# Designing an antibody Fv against a DUF192 protein

The target is a DUF192 domain-containing protein from Rhodobacterales.

Target sequence: MSLKGDWGQADFSVEIADEPDERSLGLMNRPEMPQQAGMLFIYERPQSVSFWMRNTLIPLDMIFIDEDGQVQKVHENAVPLDETPIFGGADILAVLEINGGLASKLGIAEGTLVRHQDLPQDSAAWACE

Starting Fv, numbered sequentially along each chain: VH: QVQLQESGPGLVKPSETLSLTCTVSGFSDGGLPYHWVRQAPGKGLEWLGVIYADGDTRYNTPFTSRLTISVDTSKNQFSLKLSSVTAADTAVYYCARSDQIFVDHWGQGTLVTVSS VL: EIVLTQSPDFQSVTPKEKVTITCRASQSVDMFLHWYQQKPDQSPKLLIKHASYQNSGIPSRFSGSGSGTDFTLTINSLEAEDAATYYCQQLLSPSRTFGQGTKLEIK

Predicted complex (target, then binder):
Amino acid sequence: MSLKGDWGQADFSVEIADEPDERSLGLMNRPEMPQQAGMLFIYERPQSVSFWMRNTLIPLDMIFIDEDGQVQKVHENAVPLDETPIFGGADILAVLEINGGLASKLGIAEGTLVRHQDLPQDSAAWACE
Amino acid sequence: QVQLQESGPGLVKPSETLSLTCTVSGFSDGGLPYHWVRQAPGKGLEWLGVIYADGDTRYNTPFTSRLTISVDTSKNQFSLKLSSVTAADTAVYYCARSDQIFVDHWGQGTLVTVSS
Amino acid sequence: EIVLTQSPDFQSVTPKEKVTITCRASQSVDMFLHWYQQKPDQSPKLLIKHASYQNSGIPSRFSGSGSGTDFTLTINSLEAEDAATYYCQQLLSPSRTFGQGTKLEIK
């Protein structure tokens, strides 16, 4: 999975959560995650989404992505174990979770383009080749 | 494509345990979180509780001493047990699915009557 | 515990009119409020999520607004099929409480 913007480009090795039970489980109970790893949550259609940190042991950055592969919102350093919901936005197709603080370090922000084979390619702002 | 179907006895005697099963089709194993909601005849919706993928539960406060929700992921089923029932527990019982936070799919509901 | 109070409890309505239903929370629920429709002898159906976002397949005449403690469901041009009971539900607290319901009947 690749991200690019005015800040440069970054690549992550992601696990996919594209079914309701996988999305509900997410990264729960994991004591660590490699810095180049992440989880890509994919919904069946664009919708308003919210996330939380229930049973999530490490801080995460949550990157909310529309159907065109554009980042709409970045929520940095979500607090471990916090069950308070985090609203990700309307018309969200996918969410990337990475280690907390990486988005700021890399400069990942709204308008960043995202590329992954499991995202829609026909409407993609940055399609796979 | 997703279907939730409640099953269990339609009649339960007072002081006994009400036991219901929800069968889920169209999902992979688990399909969690799942909720139970009930509605007494002519009354509003009452949230009973939820079970998450890891087996953790949250119960509505009035039910914490009587309610057990459990899951069998190998059968794509989850169940409700409500102990020490009275006529006040007569209701339509719904099972429902949520993604993480909001309920977006409901079963048809099953009427349970508590009567001697 | 977060208590949701809907207003009115009951309303007799005329087709093609604008109908407004309110939900007041005892403490802030931010935007974590949903609206459901329940027709007689049917399961509830999700209309509006996160206070103002229509669920998939919901007619455009249904809209939601508000945040914090005061929320409104609006039906802009009522149709006869909209005769139902409407519930708000808060999702901030684990208890997932519902409002008491608002029943709409056609005159």
């Amino acid at each position: 999975m690749s991200l690019k913007g005015d800040w440069g480009q970054a690549d992550f090795s992601v696990e996919i959560a594209d079914e309701p039970d996988e999305r509900s489980l997410g990264l729960m109970n994991r004591p660590e995650m490699p810095q180049q790893a992440g989880m890509l949550f994919i919904y069946e259609r664009p919708q308003s989404v919210s996330f939380w940190m229930r049973n999530t042991l490490i801080p995460l950055d949550m990157i909310f992505i529309d159907e065109d592969g554009q980042v709409q919102k970045v929520h940095e350093n979500a607090v471990p174990l916090d069950e308070t919901p985090i609203f990700g936005g309307a018309d969200i197709l996918a969410v990337l979770e990475i280690n907390g603080g990486l988005a700021s370090k890399l400069g990942i922000a709204e308008g960043t383009l995202v590329r992954h084979q499991d995202l829609p390619q026909d409407s993609a702002a940055w399609a796979c080749e | 494509q997703v279907q939730l179907q409640e099953s269990g006895p339609g009649l339960v005697k007072p002081s006994e345990t009400l036991s219901l099963t929800c069968t889920v089709s169209g999902f992979s194993d688990g399909g969690l979180p799942y909720h139970w909601v009930r509605q007494a005849p002519g009354k509003g919706l009452e949230w009973l509780g939820v079970i998450y993928a890891d087996g953790d539960t949250r119960y509505n406060t009035p039910f914490t001493s009587r309610l057990t929700i459990s899951v069998d992921t190998s059968k794509n089923q989850f169940s409700l047990k409500l102990s020490s029932v009275t006529a006040a527990d007569t209701a339509v019982y719904y099972c429902a699915r949520s993604d993480q936070i909001f309920v977006d799919h409901w079963g048809q509901g099953t009427l349970v009557t508590v009567s001697s | 515990e977060i208590v949701l109070t809907q207003s009115p409890d009951f309303q007799s309505v005329t087709p093609k009119e604008k109908v407004t239903i309110t939900c007041r929370a005892s403490q802030s629920v931010d935007m974590f409020l949903h609206w459901y429709q329940q027709k007689p002898d049917q399961s509830p159906k999700l209309l509006i999520k996160h206070a103002s976002y229509q669920n998939s397949g919901i007619p455009s005449r249904f809209s939601g607004s508000g945040s914090g403690t005061d929320f409104t469901l609006t039906i802009n041009s009522l149709e006869a099929e909209d005769a139902a009971t409407y519930y708000c539900q808060q999702l901030l607290s684990p208890s997932r409480t519902f409002g008491q319901g608002t029943k709409l009947e056609i005159k």

All structures and changes in binding here come from computation, not measurement.

1. The heavy chain receives isoleucine in place of Pro33, which grazes target Ser24, and glycine in place of Gln100, which grazes target Ser50 and Phe51. Predicted binding is about equivalent to that of the starting design, which remains the baseline. Ile33 also just reaches Ser24, while Gly100 makes no lasting contact. Such marginal contacts probably leave little to lose.

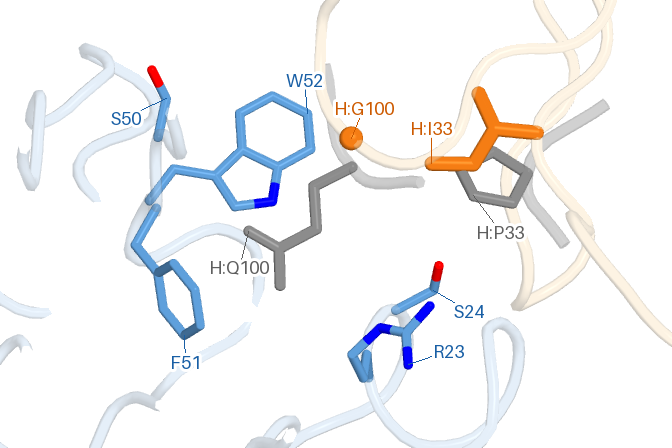
Heavy-chain Ile33 and Gly100 near target Ser24, Ser50 and Phe51, with old side chains gray, new ones orange and target residues blue. The close-ups each come from a single predicted structure, whose polar contacts are dashed; the description keeps to bonds found in a majority of the models.

2. Threonine goes in place of heavy-chain Ala53, which has no stable target contact, and aspartate in place of light-chain Ser56, which brushes target Arg45. Per the model, the pair probably lowers affinity, and the baseline stays. No reliable bound arrangement emerges, so contacts cannot explain the loss.

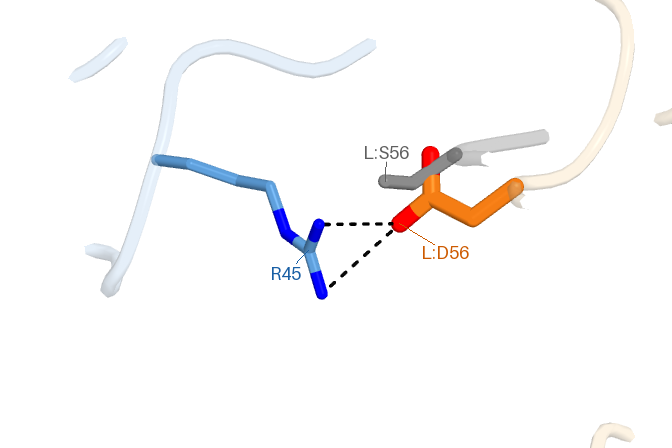
Aspartate in place of light-chain Ser56, with target Arg45.

3. This round puts glutamine in place of heavy-chain Tyr52, which lies against target Trp52 and Arg54, and tyrosine in place of heavy-chain Ser98, which has no settled target partner. The variant is predicted to perform on par with the baseline and is not kept. Gln52 meets the same residues, Tyr98 stays unengaged, and heavy-chain Arg58 no longer crowds the like-charged target Arg54. An aromatic ring at 52 appears dispensable here.

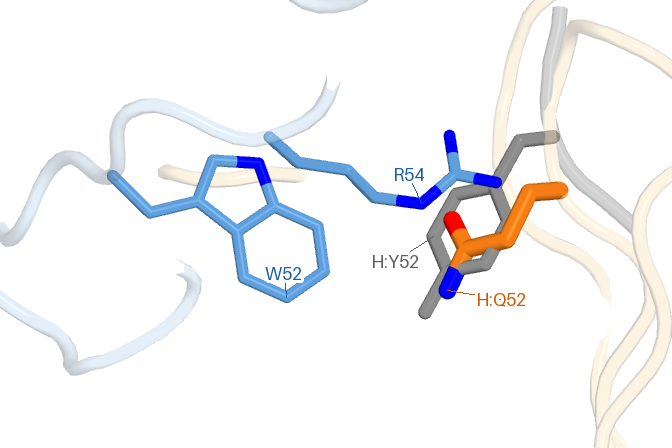
Glutamine in place of heavy-chain Tyr52, with target Trp52 and Arg54.

4. The light chain takes glutamine in place of Met31, which rests on target Phe87, and aspartate in place of Tyr53, which covers target Ser48, Phe87 and Ala90. Once these substitutions are made, the modelled interaction is strengthened, and both enter the baseline. Gln31 keeps the Phe87 contact, while Asp53 hydrogen-bonds to the backbone and side chain of Ser48. These bonds plausibly outweigh the lost ring packing and a new approach of light-chain Lys49 to the like-charged target Arg45, though neither substitution is tested alone.

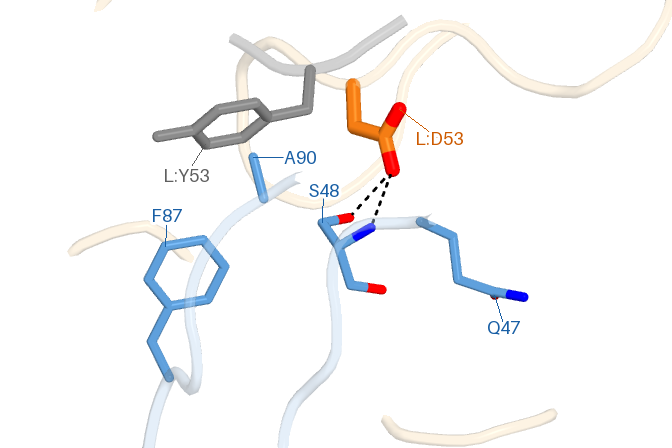
Aspartate in place of light-chain Tyr53, with target Ser48, Phe87 and Ala90.

5. In the heavy chain, asparagine goes in place of Gly31, which skims target Asp21 and Ser24, and phenylalanine in place of Leu32, which sits against target Pro20 and Ser24. Computed binding is weaker than the baseline's, so neither is kept. Asn31 finds no steady partner, and Phe32 leaves Pro20 and only brushes Ser24. The bulkier pair may fit this target helix poorly.

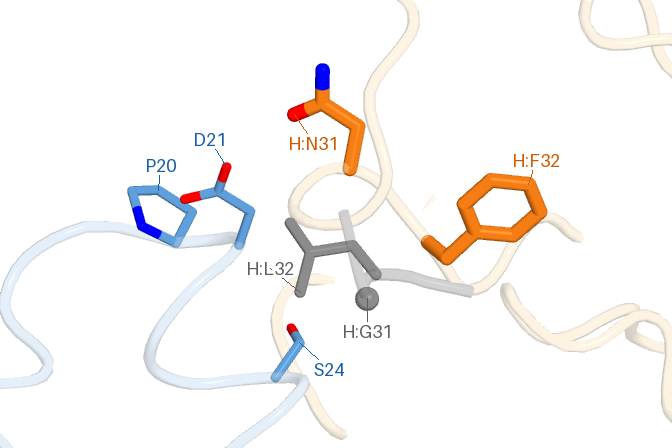
Heavy-chain Asn31 and Phe32 substitutions, with target Pro20, Asp21 and Ser24.

6. Next comes tyrosine in place of heavy-chain Leu32, against target Pro20 and Ser24, with methionine in place of heavy-chain Gln100, which in this baseline hydrogen-bonds to the target Ser50 backbone. The model suggests a large drop in affinity, and the baseline stands. Tyr32 retains only Pro20. Met100 lies along target Ser50, Phe51 and Trp52 but cannot supply the amide's hydrogen bond. Light-chain bonds to target Gln47 and Ser48, from Lys49 and His50, also disappear, suggesting a wider disturbance of the polar network.

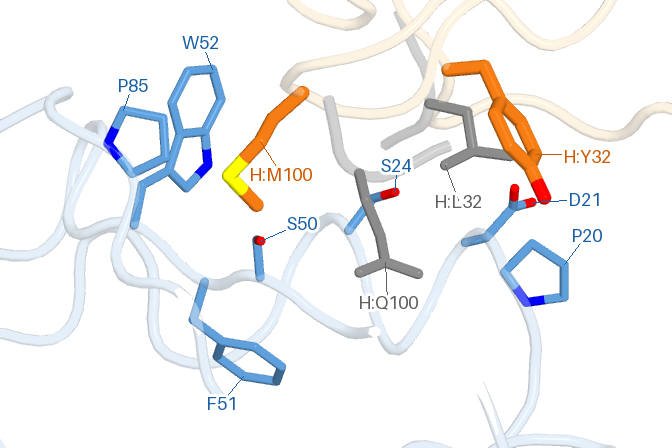
Heavy-chain Tyr32 and Met100 substitutions, with target Pro20, Ser24, Ser50, Phe51 and Trp52.

7. Glycine goes in place of heavy-chain Gln100, the partner of the target Ser50 backbone, and glutamate in place of light-chain Asp53, which bonds to target Ser48. Against the target, this variant is predicted to perform far worse than the baseline and is dropped. There is no dependable model of the complex to inspect. Disturbing both polar anchors at once is a possible cause; when glycine was tolerated in round 1, Gln100 had no such bond to lose.

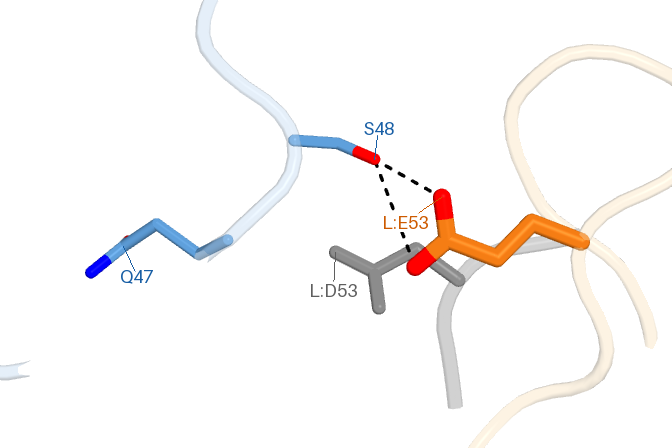
Glutamate in place of light-chain Asp53, with target Gln47 and Ser48.

8. This round places phenylalanine in place of heavy-chain Tyr52, against target Trp52 and Arg54, and glycine in place of light-chain Leu92, against target Pro85. With both made, the predicted interaction is undermined, and the baseline is unchanged. Phe52 preserves the packing, but Gly92 loses Pro85, and light-chain Lys49 loses its bond to target Gln47. Uncovering the nonpolar proline seems the likelier cost, although the missing tyrosine hydroxyl may contribute.

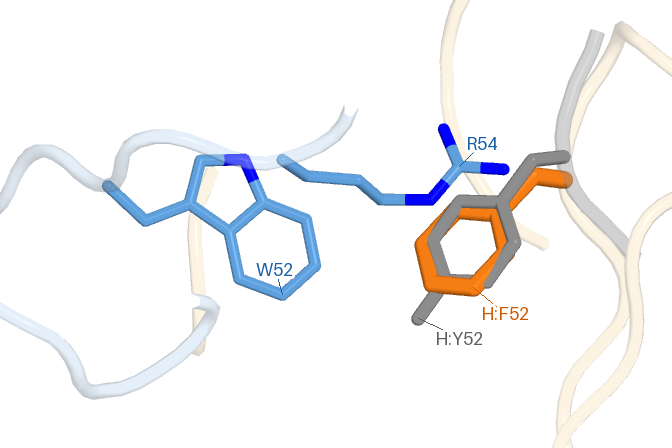
Phenylalanine in place of heavy-chain Tyr52, with target Trp52 and Arg54.

9. The heavy chain takes methionine in place of Leu32, on target Pro20 and Ser24, and tryptophan in place of Asp54, which forms a salt bridge with target Arg54 and a hydrogen bond to target Asn55. Predicted binding is far weaker than the baseline's, and both are discarded. Met32 holds only Pro20, while Trp54 settles on target Met28. That nonpolar contact probably cannot repay the lost charge pairing and hydrogen bond.

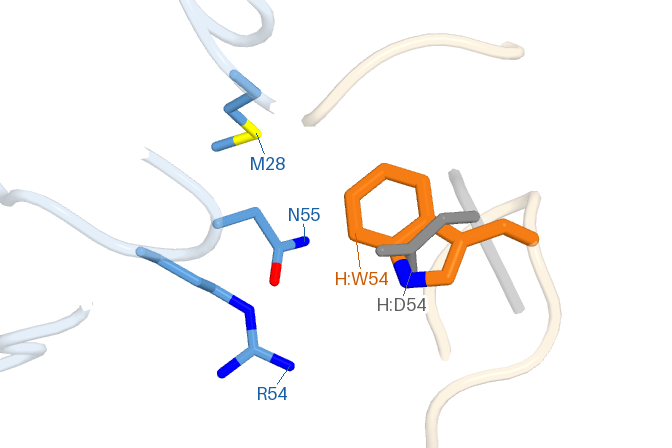
Tryptophan in place of heavy-chain Asp54, with target Met28, Arg54 and Asn55.

10. Valine goes in place of heavy-chain Asp29, which just reaches target Asp21, and glutamate in place of heavy-chain Asp99, which just reaches target Arg23. Per the model, this probably boosts affinity, and both join the baseline. Glu99 forms a salt bridge with Arg23, while Val29 has no persistent contact. Heavy-chain Phe27 gains packing against target Pro20 and Asp21, as does heavy-chain Gln100 against target Tyr43. Glutamate's extra methylene likely supplies the needed reach, and removing an acid near Asp21 may also ease repulsion.

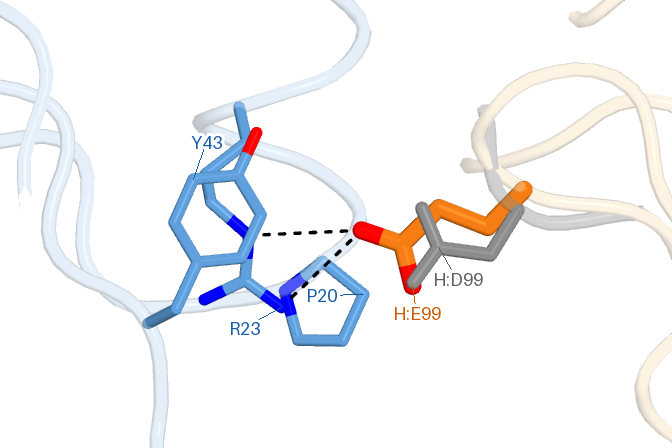
Glutamate in place of heavy-chain Asp99, with target Pro20, Arg23 and Tyr43.

11. The heavy chain receives aspartate in place of Gly31, which skims target Asp21 and Ser24, and isoleucine in place of Gln100, which contacts target Tyr43 and Val49 and bonds to the Ser50 backbone. The variant is computed to fare worse than the baseline and is set aside. Asp31 gains a backbone hydrogen bond to Ser24 but brings its charge against Asp21. Ile100 shifts to target Phe51 and Trp52, and the heavy-chain Glu99 salt bridge breaks. Repulsion and lost polar bonds could both contribute.

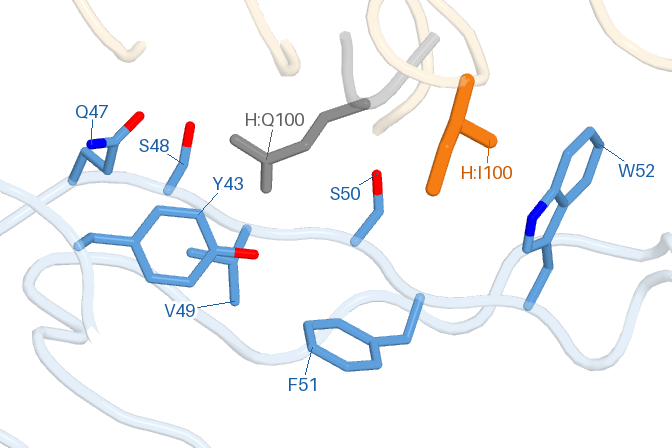
Isoleucine in place of heavy-chain Gln100, with target Tyr43, Val49, Ser50, Phe51 and Trp52.

12. Asparagine goes in place of heavy-chain Pro33, which grazes target Ser24, and threonine in place of heavy-chain Tyr52, which spans target Trp52 and Arg54. Once they are made, the modelled interaction is weakened, so the baseline holds. Asn33 still only grazes Ser24. Thr52 hydrogen-bonds to Arg54 but loses Trp52, and heavy-chain Gln100 loses its backbone bond to target Ser50. Threonine may be too short to span what glutamine could, and gains elsewhere apparently do not compensate.

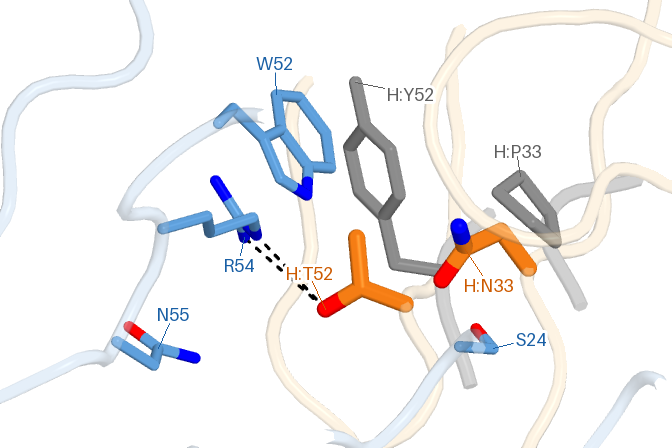
Heavy-chain Asn33 and Thr52 substitutions, with target Ser24, Trp52 and Arg54.

13. This round puts tryptophan in place of heavy-chain Leu32, now on target Pro20, and methionine in place of light-chain Phe32, which nestles against target Ser50, Pro85 and Phe87. Relative to the baseline, expected binding is weaker, and neither is retained. Both new residues keep the old partners, but heavy-chain Phe27 loses target Pro20 and Asp21, and heavy-chain Gln100 loses target Tyr43. The cost may be indirect, perhaps from the large indole displacing its neighbours.

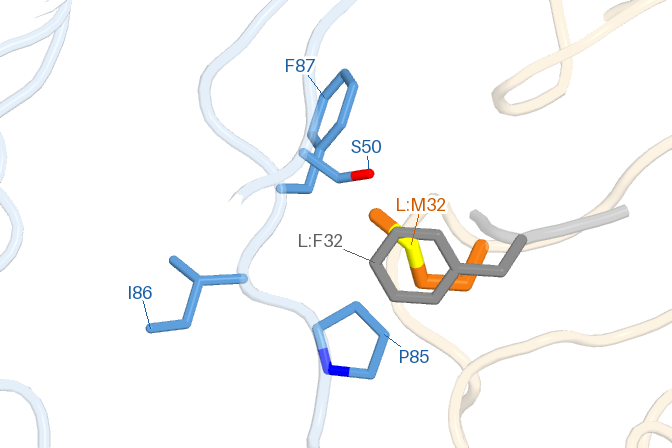
Methionine in place of light-chain Phe32, with target Ser50, Pro85 and Phe87.

14. Glutamate goes in place of heavy-chain Asp56, salt-bridged to target Arg54, and isoleucine in place of light-chain Gln31, on target Phe87. The model indicates that affinity probably changes little, and the baseline is kept. Both interactions survive, although light-chain Phe32 loses target Ser50. Charge seems to matter more than length at 56, while Phe87 accepts varied neighbours at 31.

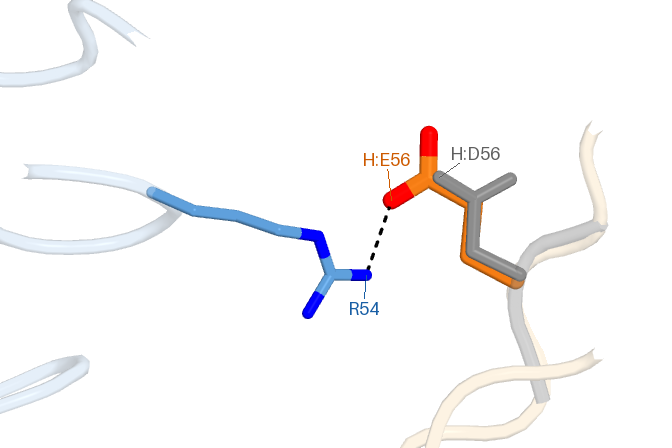
Glutamate in place of heavy-chain Asp56, with target Arg54.

15. Glycine goes in place of heavy-chain Gln100, which engages target Tyr43, Val49 and the Ser50 backbone, and asparagine in place of light-chain Phe32, against target Ser50, Pro85 and Phe87. The variant's predicted performance is far worse than the baseline's, and it is dropped. Gly100 holds no target contact, and Asn32 bonds to Ser50 and keeps Pro85 but loses Phe87. Shrinking both side chains probably hollows out the middle of the interface.

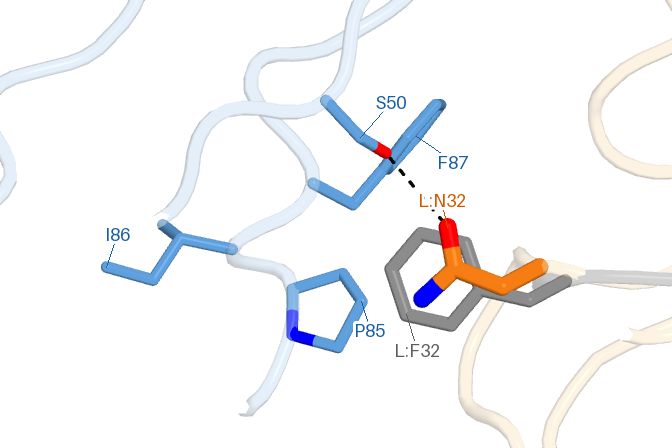
Asparagine in place of light-chain Phe32, with target Ser50, Pro85 and Phe87.

The best design is the baseline from round 10, carrying heavy-chain Val29 and Glu99 and light-chain Gln31 and Asp53. It is predicted to bind far better than the starting Fv, with a confidently modelled interface.

Final sequence: VH: QVQLQESGPGLVKPSETLSLTCTVSGFSVGGLPYHWVRQAPGKGLEWLGVIYADGDTRYNTPFTSRLTISVDTSKNQFSLKLSSVTAADTAVYYCARSEQIFVDHWGQGTLVTVSS VL: EIVLTQSPDFQSVTPKEKVTITCRASQSVDQFLHWYQQKPDQSPKLLIKHASDQNSGIPSRFSGSGSGTDFTLTINSLEAEDAATYYCQQLLSPSRTFGQGTKLEIK

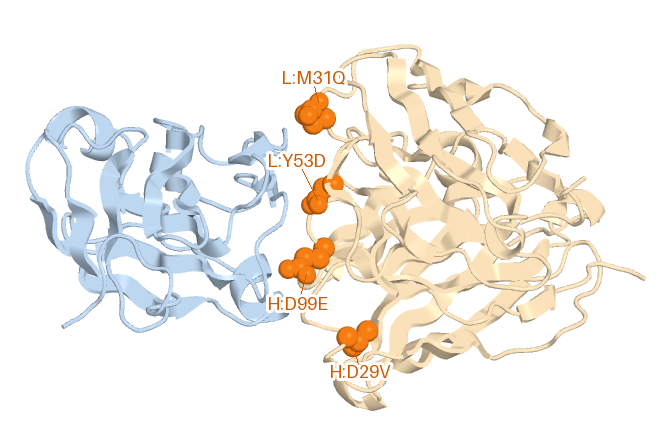
The final complex, with the target pale blue, the binder pale orange and side chains that differ from the start as orange spheres.

The predictions favor well-placed acids and hydrogen bonds around a modest nonpolar patch. On the heavy chain, that means Glu99 reaching target Arg23, Asp54 meeting target Arg54 and Asn55, either acid at 56 for Arg54, and Gln100 bonding to the target Ser50 backbone. Heavy-chain position 52 suits a side chain that spans target Trp52 and Arg54, such as tyrosine or glutamine, while heavy-chain Phe27 and Leu32 cover target Pro20. On the light chain, Asp53, His50 and Lys49 supply hydrogen bonds along target Gln47 to Ser50, aromatic Phe32 covers target Pro85 and Phe87, and Leu92 adds nonpolar packing on Pro85.

The predictions disfavor trading polar anchors for hydrophobic bulk, aromatics at heavy-chain 32, an acid beside target Asp21, and trimming the side chains over target Pro85 and Phe87. Because every round pairs its substitutions, these preferences for individual positions remain inferences.